The surface that this nanobody covered on trehalose 6-phosphate phosphatase from Corynebacterium was made up of strand residues, the loops beside them and the end of a helix. It mixed hydrophobic side chains with polar groups available for hydrogen bonding. All structures and binding effects described here came from computation rather than measurement.

Target sequence: MTDRIIDAAKSIKLLVVSDFDGTIAGFADDPTQVPINTRTMHALEELALLPNTFVAILSGRDLDNLTSLVELNAPIMLVGSHGAESSSSPVTLSDEQVTVLQRCTTALEAVAEDYPGAYVERKPFHRVFHVRRMDNPEERETALARAREVLSGEDVIVKGGKNIIELAMLDINKGTWIDAVREQLNCDCVVFAGDDVTDEDGFRALGDFDFGVKVGAGESAAHMHLEDDLEAVADMFTALYEARRDYK

Starting nanobody: QVQLVESGGGLVQAGGSLRLACIASGRTFSNYAMAWFRQAPGKEREFVAAILIDLGFLYYGESVKGRFTISRDNAKNTVYLQMNRLKPEDTAVYFCAAVPLSEYGTVDPEDFDFWGQGTQVTVSS

This is the structural model for those sequences.
């Protein structure tokens, strides 16, 4: 058990945050049958029932999708779209933002028509232009550059990723969500676990008295790495629960 | 200071429904945890439901889970308790309570700073 688990367990008000895919749940061929680790869910539910302890699942999935995959027996916050979707503070786009989003969607879909296999994924506050499955892989960078060009001059946030361009209508990410919620609840400590590059925004929001946990290898702003193993995550959250229970 | 005024209580037959309202005034509504408690004659106050305003985080007591729904209307600074499938055991004075989110930690009545006067709910068999 690390010193950071003990320190988190002793905090006055604790916020426990976990990514979903690759952290709580593994991969499945059927997207409706995601293998959720029950030990991890149990630990998170037990943590959520302790005094001065708040638990969230913070996911890139849209909220409706995330909600359809979990059955909760405790007051866990479900947060989708990297922090932009929660039942607690539903964010909506203005009429002007809806118009911009529709214009950008049309422009991105026009680009995808010129590059067979490219496509636009629609999320409530995001559009993702995908090139990985293009028929002609040599043209991937050209397609990404074209997608970036058609978004040029629009009042939107554009981020690149591996084989994608992502348009975001809101400047909200896992880090900004963590910062806002810890301030509102006046939490002394945040524990955040995640496995992907999109979780790095969350890890960068953490300070010296927080505990960031990266699942798997790779350079990270997290304080600690775990094996790429759902049972290692379960062991960590179980240890946190048992320490928190005993100090509370 | 927050001032809390409950309304919507009354007499109802078992199986019926009531909607309670708690209007908060005098302060910004958004930074509070608000809760409903109830007290039957000769008993301690019992937690019914809570909402963390702006976080929208909801809690329910085991005896009311699935039957009662807490909700909010931020424009009216009002928290509602929709009570369905009422039972005689739900007969009590219902109190609205509030505490700043920064001080909130649990649903113990002792941890809430502000209280309404209460509204009577009577469920006849």
């Amino acid at each position: 058990m690390t010193d950071r688990i003990i320190d988190a367990a002793k905090s006055i008000k604790l916020l426990v945050v976990s990514d979903f895919d690759g952290t709580i749940a593994g991969f499945a061929d059927d997207p409706t049958q995601v293998p959720i680790n029950t030990r991890t869910m149990h630990a998170l539910e037990e943590l959520a029932l302790l005094p001065n302890t708040f638990v969230a699942i913070l996911s890139g999935r849209d909220l409706d999708n995330l909600t359809s995959l979990v059955e909760l027996n405790a007051p866990i916050m479900l947060v989708g779209s990297h922090g932009a979707e929660s039942s607690s503070s539903p964010v909506t786009l203005s009429d002007e933002q809806v118009t911009v989003l529709q214009r950008c969607t049309t422009a991105l879909e026009a680009v995808a028509e010129d590059y067979p296999g490219a496509y636009v994924e629609r999320k409530p506050f995001h559009r993702v232009f995908h090139v990985r499955r293009m028929d002609n892989p040599e043209e991937r960078e050209t397609a990404l550059a074209r997608a970036r060009e058609v978004l040029s001059g629009e009042d939107v946030i554009v981020k690149g990723g591996k084989n994608i361009i992502e348009l975001a209508m809101l400047d909200i990410n896992k880090g900004t969500w963590i910062d806002a919620v810890r301030e509102q609840l006046n939490c002394d400590c945040v524990v955040f676990a995640g496995d992907d590059v999109t979780d790095e925004d969350g890890f960068r929001a953490l300070g010296d008295f927080d505990f960031g946990v990266k699942v798997g290898a790779g350079e990270s702003a997290a304080h600690m790495h775990l094996e790429d193993d759902l049972e290692a995550v379960a062991d960590m959250f179980t240890a946190l629960y048992e320490a928190r229970r005993d100090y509370k | 200071q927050v001032q809390l005024v409950e309304s919507g209580g009354g007499l109802v037959q078992a199986g019926g429904s009531l909607r309670l309202a708690c209007i908060a005034s005098g302060r910004t509504f958004s930074n509070y945890a608000m809760a409903w408690f109830r007290q039957a004659p000769g008993k301690e106050r019992e937690f019914v439901a809570a909402i963390l305003i702006d976080l929208g985080f909801l809690y329910y007591g085991e005896s009311v889970k699935g039957r009662f729904t807490i909700s909010r209307d931020n424009a009216k600074n009002t928290v509602y308790l929709q009570m369905n499938r009422l039972k005689p055991e739900d007969t009590a004075v219902y109190f609205c309570a509030a505490v700043p989110l920064s001080e909130y930690g649990t649903v113990d009545p002792e941890d809430f700073d502000f209280w309404g006067q209460g509204t009577q709910v009577t469920v006849s068999s």

Residues are numbered sequentially along each chain, without an antibody numbering scheme. In the starting binder's CDR2, L55 rested against target L185, F57 against P75, I76 and M77, and Y59 against P75. In CDR3, L101, S102 and Y104 made backbone hydrogen bonds to target K13. Binder Y104 also lay against target F54, and G105 bonded backbone to backbone with target N52.

## Variant 1: Y104F

With Y104F in CDR3, predicted affinity for the target improved. Phenylalanine kept the backbone hydrogen bond to target K13 and the packing against target F54, while binder T106 gained contact with target P51. Removing the hydroxyl may have spared a polar group an unfavorable hydrophobic setting. This variant became the current lead.

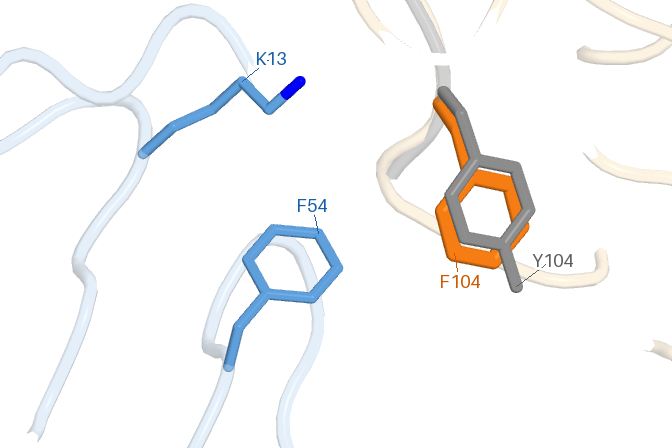
Y104F beside target K13 and F54, with the old side chain in gray, the new one in orange and target residues in blue. Here and below, any dashes link polar atoms that lie close in one sampled model; a bond that most other predictions lack is treated as absent in the text.

## Variant 2: S102E and G105Y

Relative to the current lead, S102E with G105Y made the predicted interaction much weaker. Both CDR3 positions had bonded through their backbones, S102 to target K13 and G105 to target N52, but the variant could not be placed on the target with confidence. A ring replacing glycine could have disturbed the loop, as could the added charge; their effects were not separable.

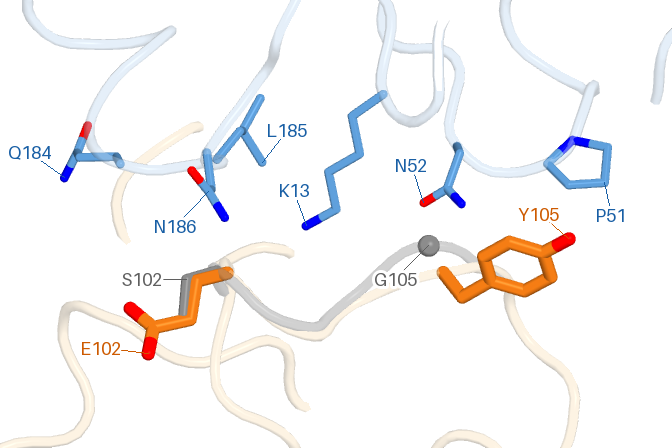
S102E and G105Y with target K13, P51, N52, Q184, L185 and N186.

## Variant 3: T106S

Swapping in T106S left the nanobody an about equally good binder in the prediction. Serine, lacking threonine's methyl group, did not sustain the contact with target P51, which suggested that this CDR3 contact contributed little. The current lead kept threonine.

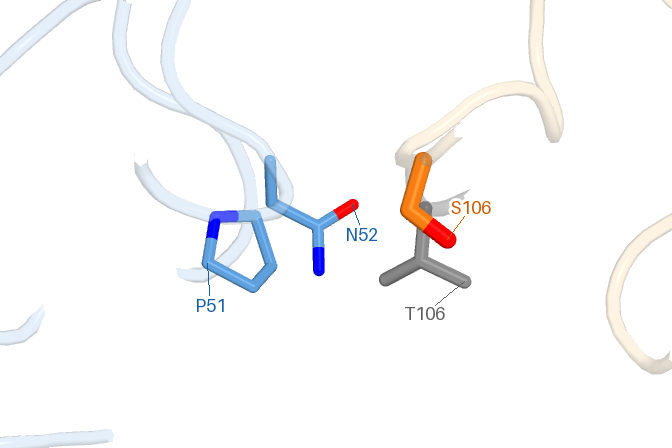
T106S near target P51 and N52.

## Variant 4: G56R

For G56R in CDR2, the direction of predicted binding was sharply downward. Glycine had lightly brushed target M77, S87 and S88, whereas arginine only grazed S87. Binder L101 gained packing against target Q184 and L185, without rescuing the variant. The loop may have needed glycine's small size or backbone freedom, and glycine stayed.

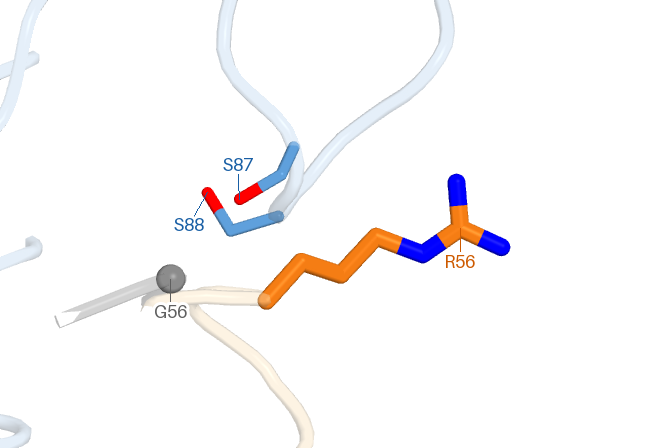
G56R near target S87 and S88.

## Variant 5: T106Q

After T106Q, computed affinity was about the same. Glutamine lay against target P51 as threonine had, so this CDR3 position appeared to accept polar side chains of different lengths. The mutation was not carried forward.

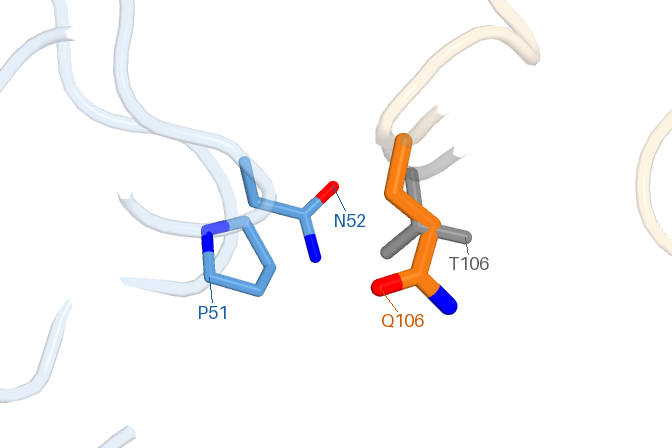
T106Q near target P51 and N52.

## Variant 6: D54S and L58R

As far as predicted binding went, the CDR2 pair D54S and L58R was beneficial. Binder D54 had made a backbone hydrogen bond to target S88 and rested against S89. Serine kept the former, gave up the latter and hydrogen-bonded to target Q184. Binder L58 had only skimmed target P75, and arginine found no lasting partner. Binder L55 lost a contact with target V181.

A small neutral residue at 54 may have suited this uncharged patch better than aspartate, but neither mutation was tested alone. Both entered the current lead.

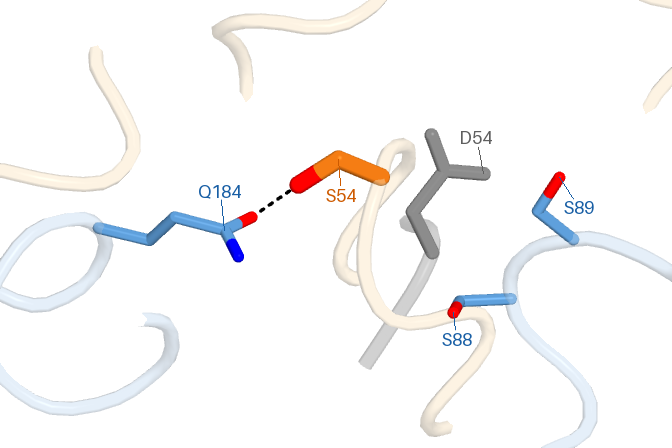
D54S with target S88, S89 and Q184.

## Variant 7: T106S

With T106S tried on the updated lead, predicted affinity was maintained. The contact with target P51 faded again, and binder S54 lost its backbone hydrogen bond to target S88. Neither seemed essential, and the lead was unchanged.

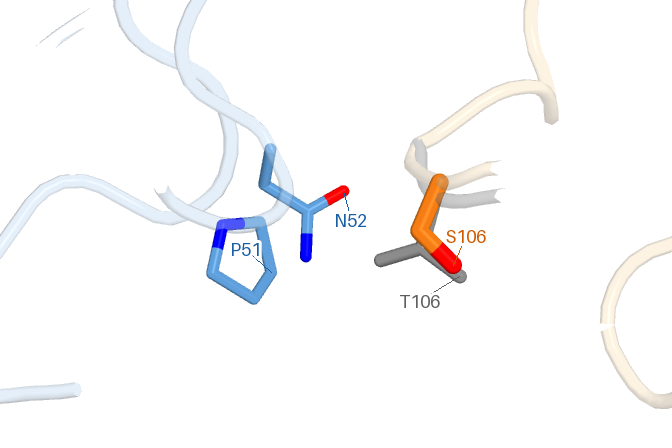
T106S beside target P51 and N52.

## Variant 8: D111E

Compared with the current lead, D111E made the modelled interaction neither stronger nor weaker. This CDR3 position had no persistent contact with the target as either residue, so lengthening the acidic side chain presumably mattered little. Aspartate was retained.

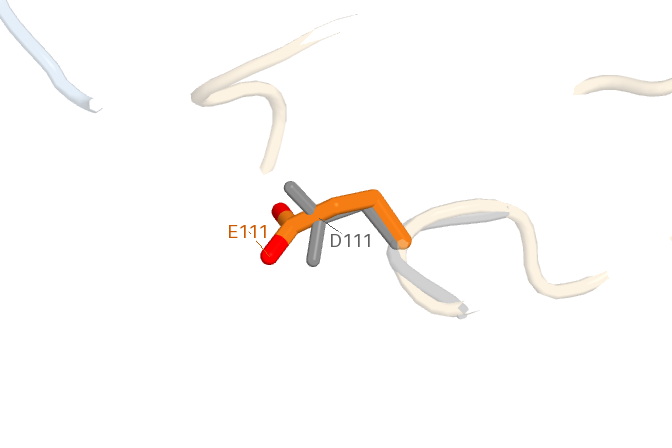
D111E, with no target residue close enough to be drawn.

## Variant 9: F104M

Introducing F104M left the nanobody a far weaker predicted binder. Methionine preserved the backbone hydrogen bond to target K13 but lost the packing against target F54. Over in CDR2, binder F57 also came away from target P75 and I76. Hydrophobicity alone seemed insufficient at 104, where a flat, rigid ring may have helped seat both loops. The mutation was discarded.

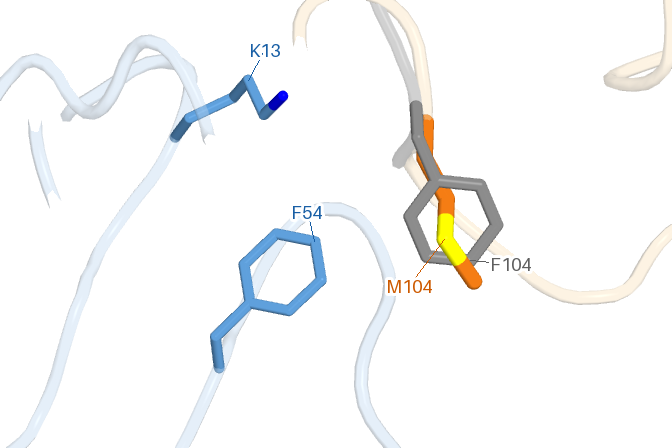
F104M with target K13 and F54.

## Variant 10: F104N

For F104N, computed binding fell steeply. Phenylalanine had engaged target K13 and F54, but the asparagine variant yielded no reliable binding geometry. A short polar amide offered little to replace the ring's nonpolar face. With tyrosine also accommodated and methionine poorly tolerated, the position appeared to call for an aromatic residue, and F104 stayed.

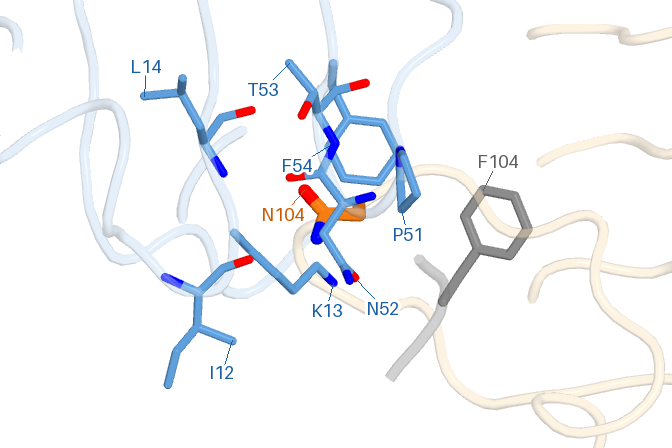
F104N laid onto the earlier design's pose, with target I12, K13, L14, P51, N52, T53 and F54.

## Variant 11: L55Y

After L55Y in CDR2, predicted affinity was much lower. Leucine had rested on target L185. Tyrosine instead lay against target M77, V181 and Q184, with a hydrogen bond to Q184 and a backbone hydrogen bond to S88, while binder T106 lost target P51. The new contacts did not explain the decline, although the larger ring may have fitted poorly and given up useful packing on L185. Leucine remained.

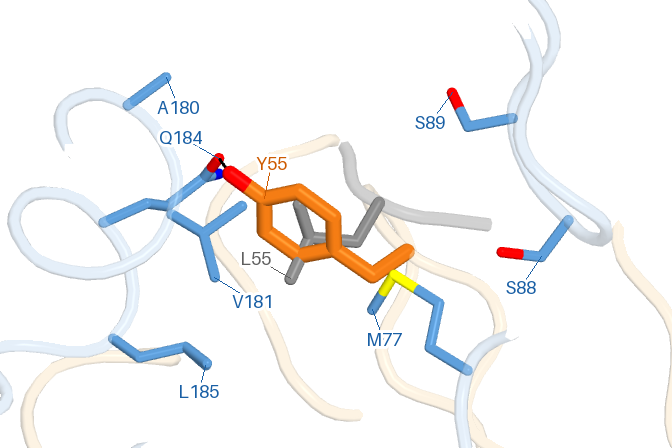
L55Y among target M77, S88, S89, A180, V181, Q184 and L185.

## Variant 12: F57L

In terms of modelled binding, F57L in CDR2 was beneficial. Leucine covered target P75, I76 and M77 just as phenylalanine had, so the contacts alone did not account for the gain. A smaller, branched side chain may have matched this nonpolar patch more comfortably. The variant became the current lead.

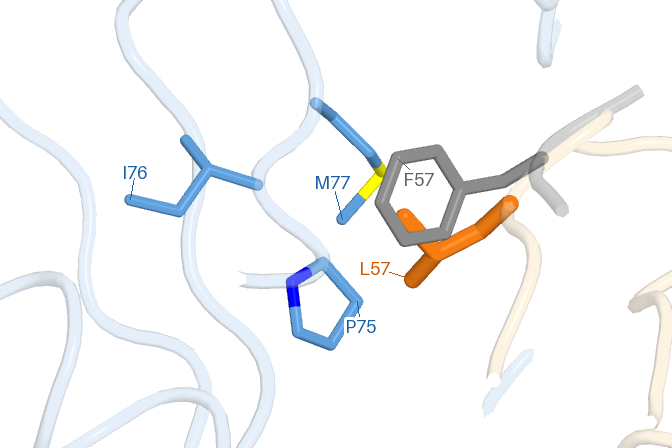
F57L against target P75, I76 and M77.

## Variant 13: S54R and L57F

With S54R and L57F together, predicted affinity worsened greatly. Arginine lay against target Q184 without serine's hydrogen bond, and binder S102 lost a backbone-to-backbone bond with that same residue. Phenylalanine kept leucine's partners, target P75, I76 and M77. Undoing F57L probably cost something, and the long charged side chain at 54 may have added to the loss. Neither mutation was kept.

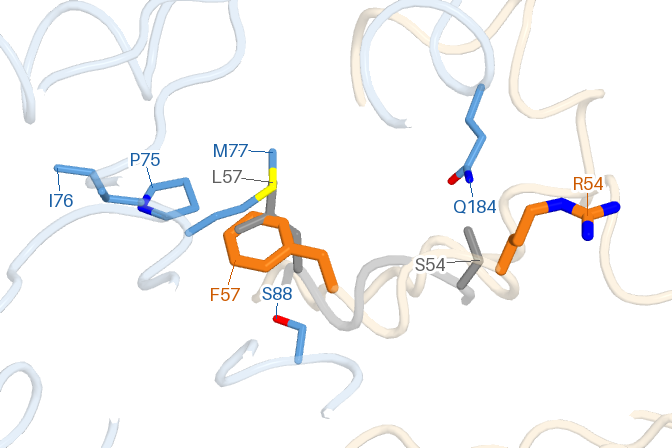
L57F and S54R with target P75, I76, M77, S88 and Q184.

## Variant 14: R58A and T106S

Relative to the current lead, R58A with T106S left the computed interaction essentially unchanged. Arginine and alanine at 58 both only grazed target P75, and serine at 106 loosened the contact with target P51. Since T106S alone had been neutral, arginine at 58 appeared dispensable. The lead stayed as it was.

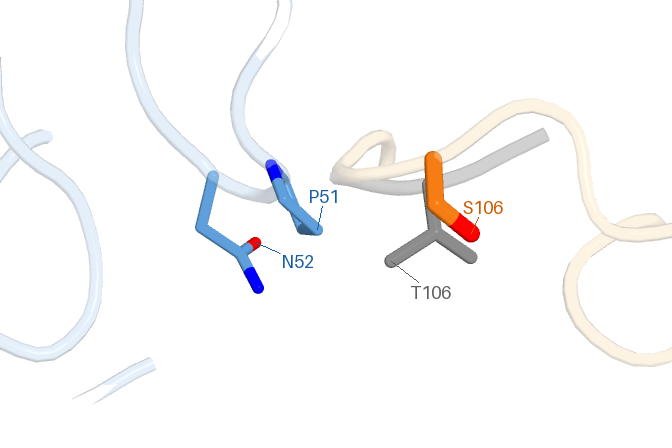
T106S next to target P51 and N52.

## Variant 15: S54K and L55V

Swapping in S54K and L55V left a weaker predicted binder. Lysine exchanged the hydrogen bond to target Q184 for simple packing, and binder S102 again lost its backbone bond to Q184. In this lead, L55 had reached target M77, V181 and L185 and made a backbone hydrogen bond to S88; the shorter valine kept only L185. Either mutation could have been responsible, and both were set aside.

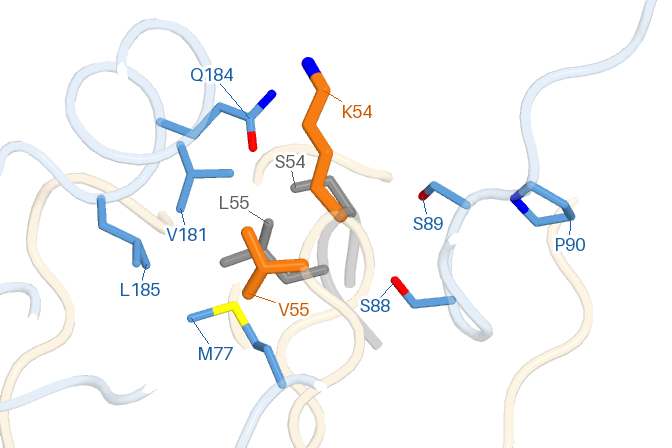
L55V and S54K with target M77, S88, S89, P90, V181, Q184 and L185.

## Variant 16: S54G

For S54G, predicted binding moved in neither direction. Glycine gave up the hydrogen bond to target Q184 and made only glancing contact with it and S88. Being small and uncharged therefore seemed to matter more at 54 than that bond did. Serine was retained.

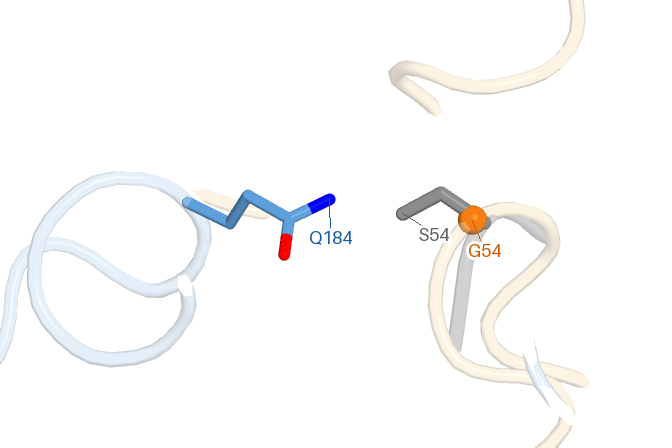
S54G near target Q184.

## The resulting design

The best design overall was variant 12, carrying D54S, F57L, L58R and Y104F. It was predicted to bind far better than the starting nanobody, with a confidently modelled interface.

Final nanobody: QVQLVESGGGLVQAGGSLRLACIASGRTFSNYAMAWFRQAPGKEREFVAAILISLGLRYYGESVKGRFTISRDNAKNTVYLQMNRLKPEDTAVYFCAAVPLSEFGTVDPEDFDFWGQGTQVTVSS

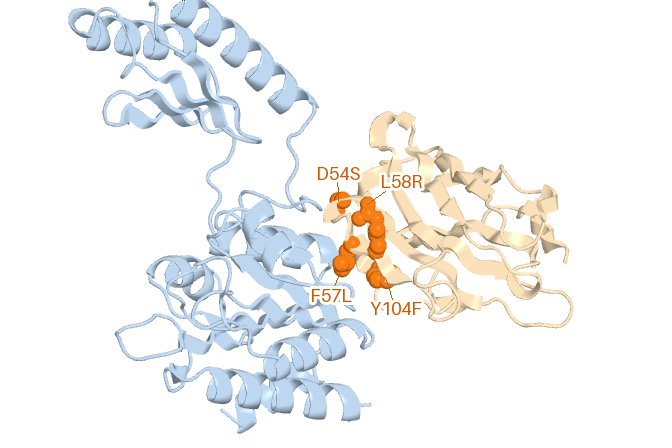
The whole final complex, with the target in pale blue, the binder in pale orange and side chains that differ from the start as orange spheres.

## What the target favored

The predictions favored hydrophobic side chains of matched shape, flanked by backbone hydrogen bonds. Binder position 104 needed an aromatic ring against target F54, preferably phenylalanine. Leucine was preferred at 55, against target M77, V181 and L185, and at 57, against P75, I76 and M77. Binder L52, Y59 and L101 added packing on target F54, P75 and Q184 with L185, respectively, but were never varied.

In CDR3, the backbones of S102 and F104 bonded to target K13, that of S102 also to Q184, and that of G105 to N52. The predictions favored leaving S102 and G105 in place, along with G56, and keeping position 54 small and neutral. Positions 58, 106 and 111 tolerated the substitutions tried.

The changes to avoid were methionine or asparagine at 104, tyrosine at 55 and arginine at 56. Long basic residues at 54, valine at 55, glutamate at 102 and tyrosine at 105 were also suspect, although each was tested only alongside another mutation.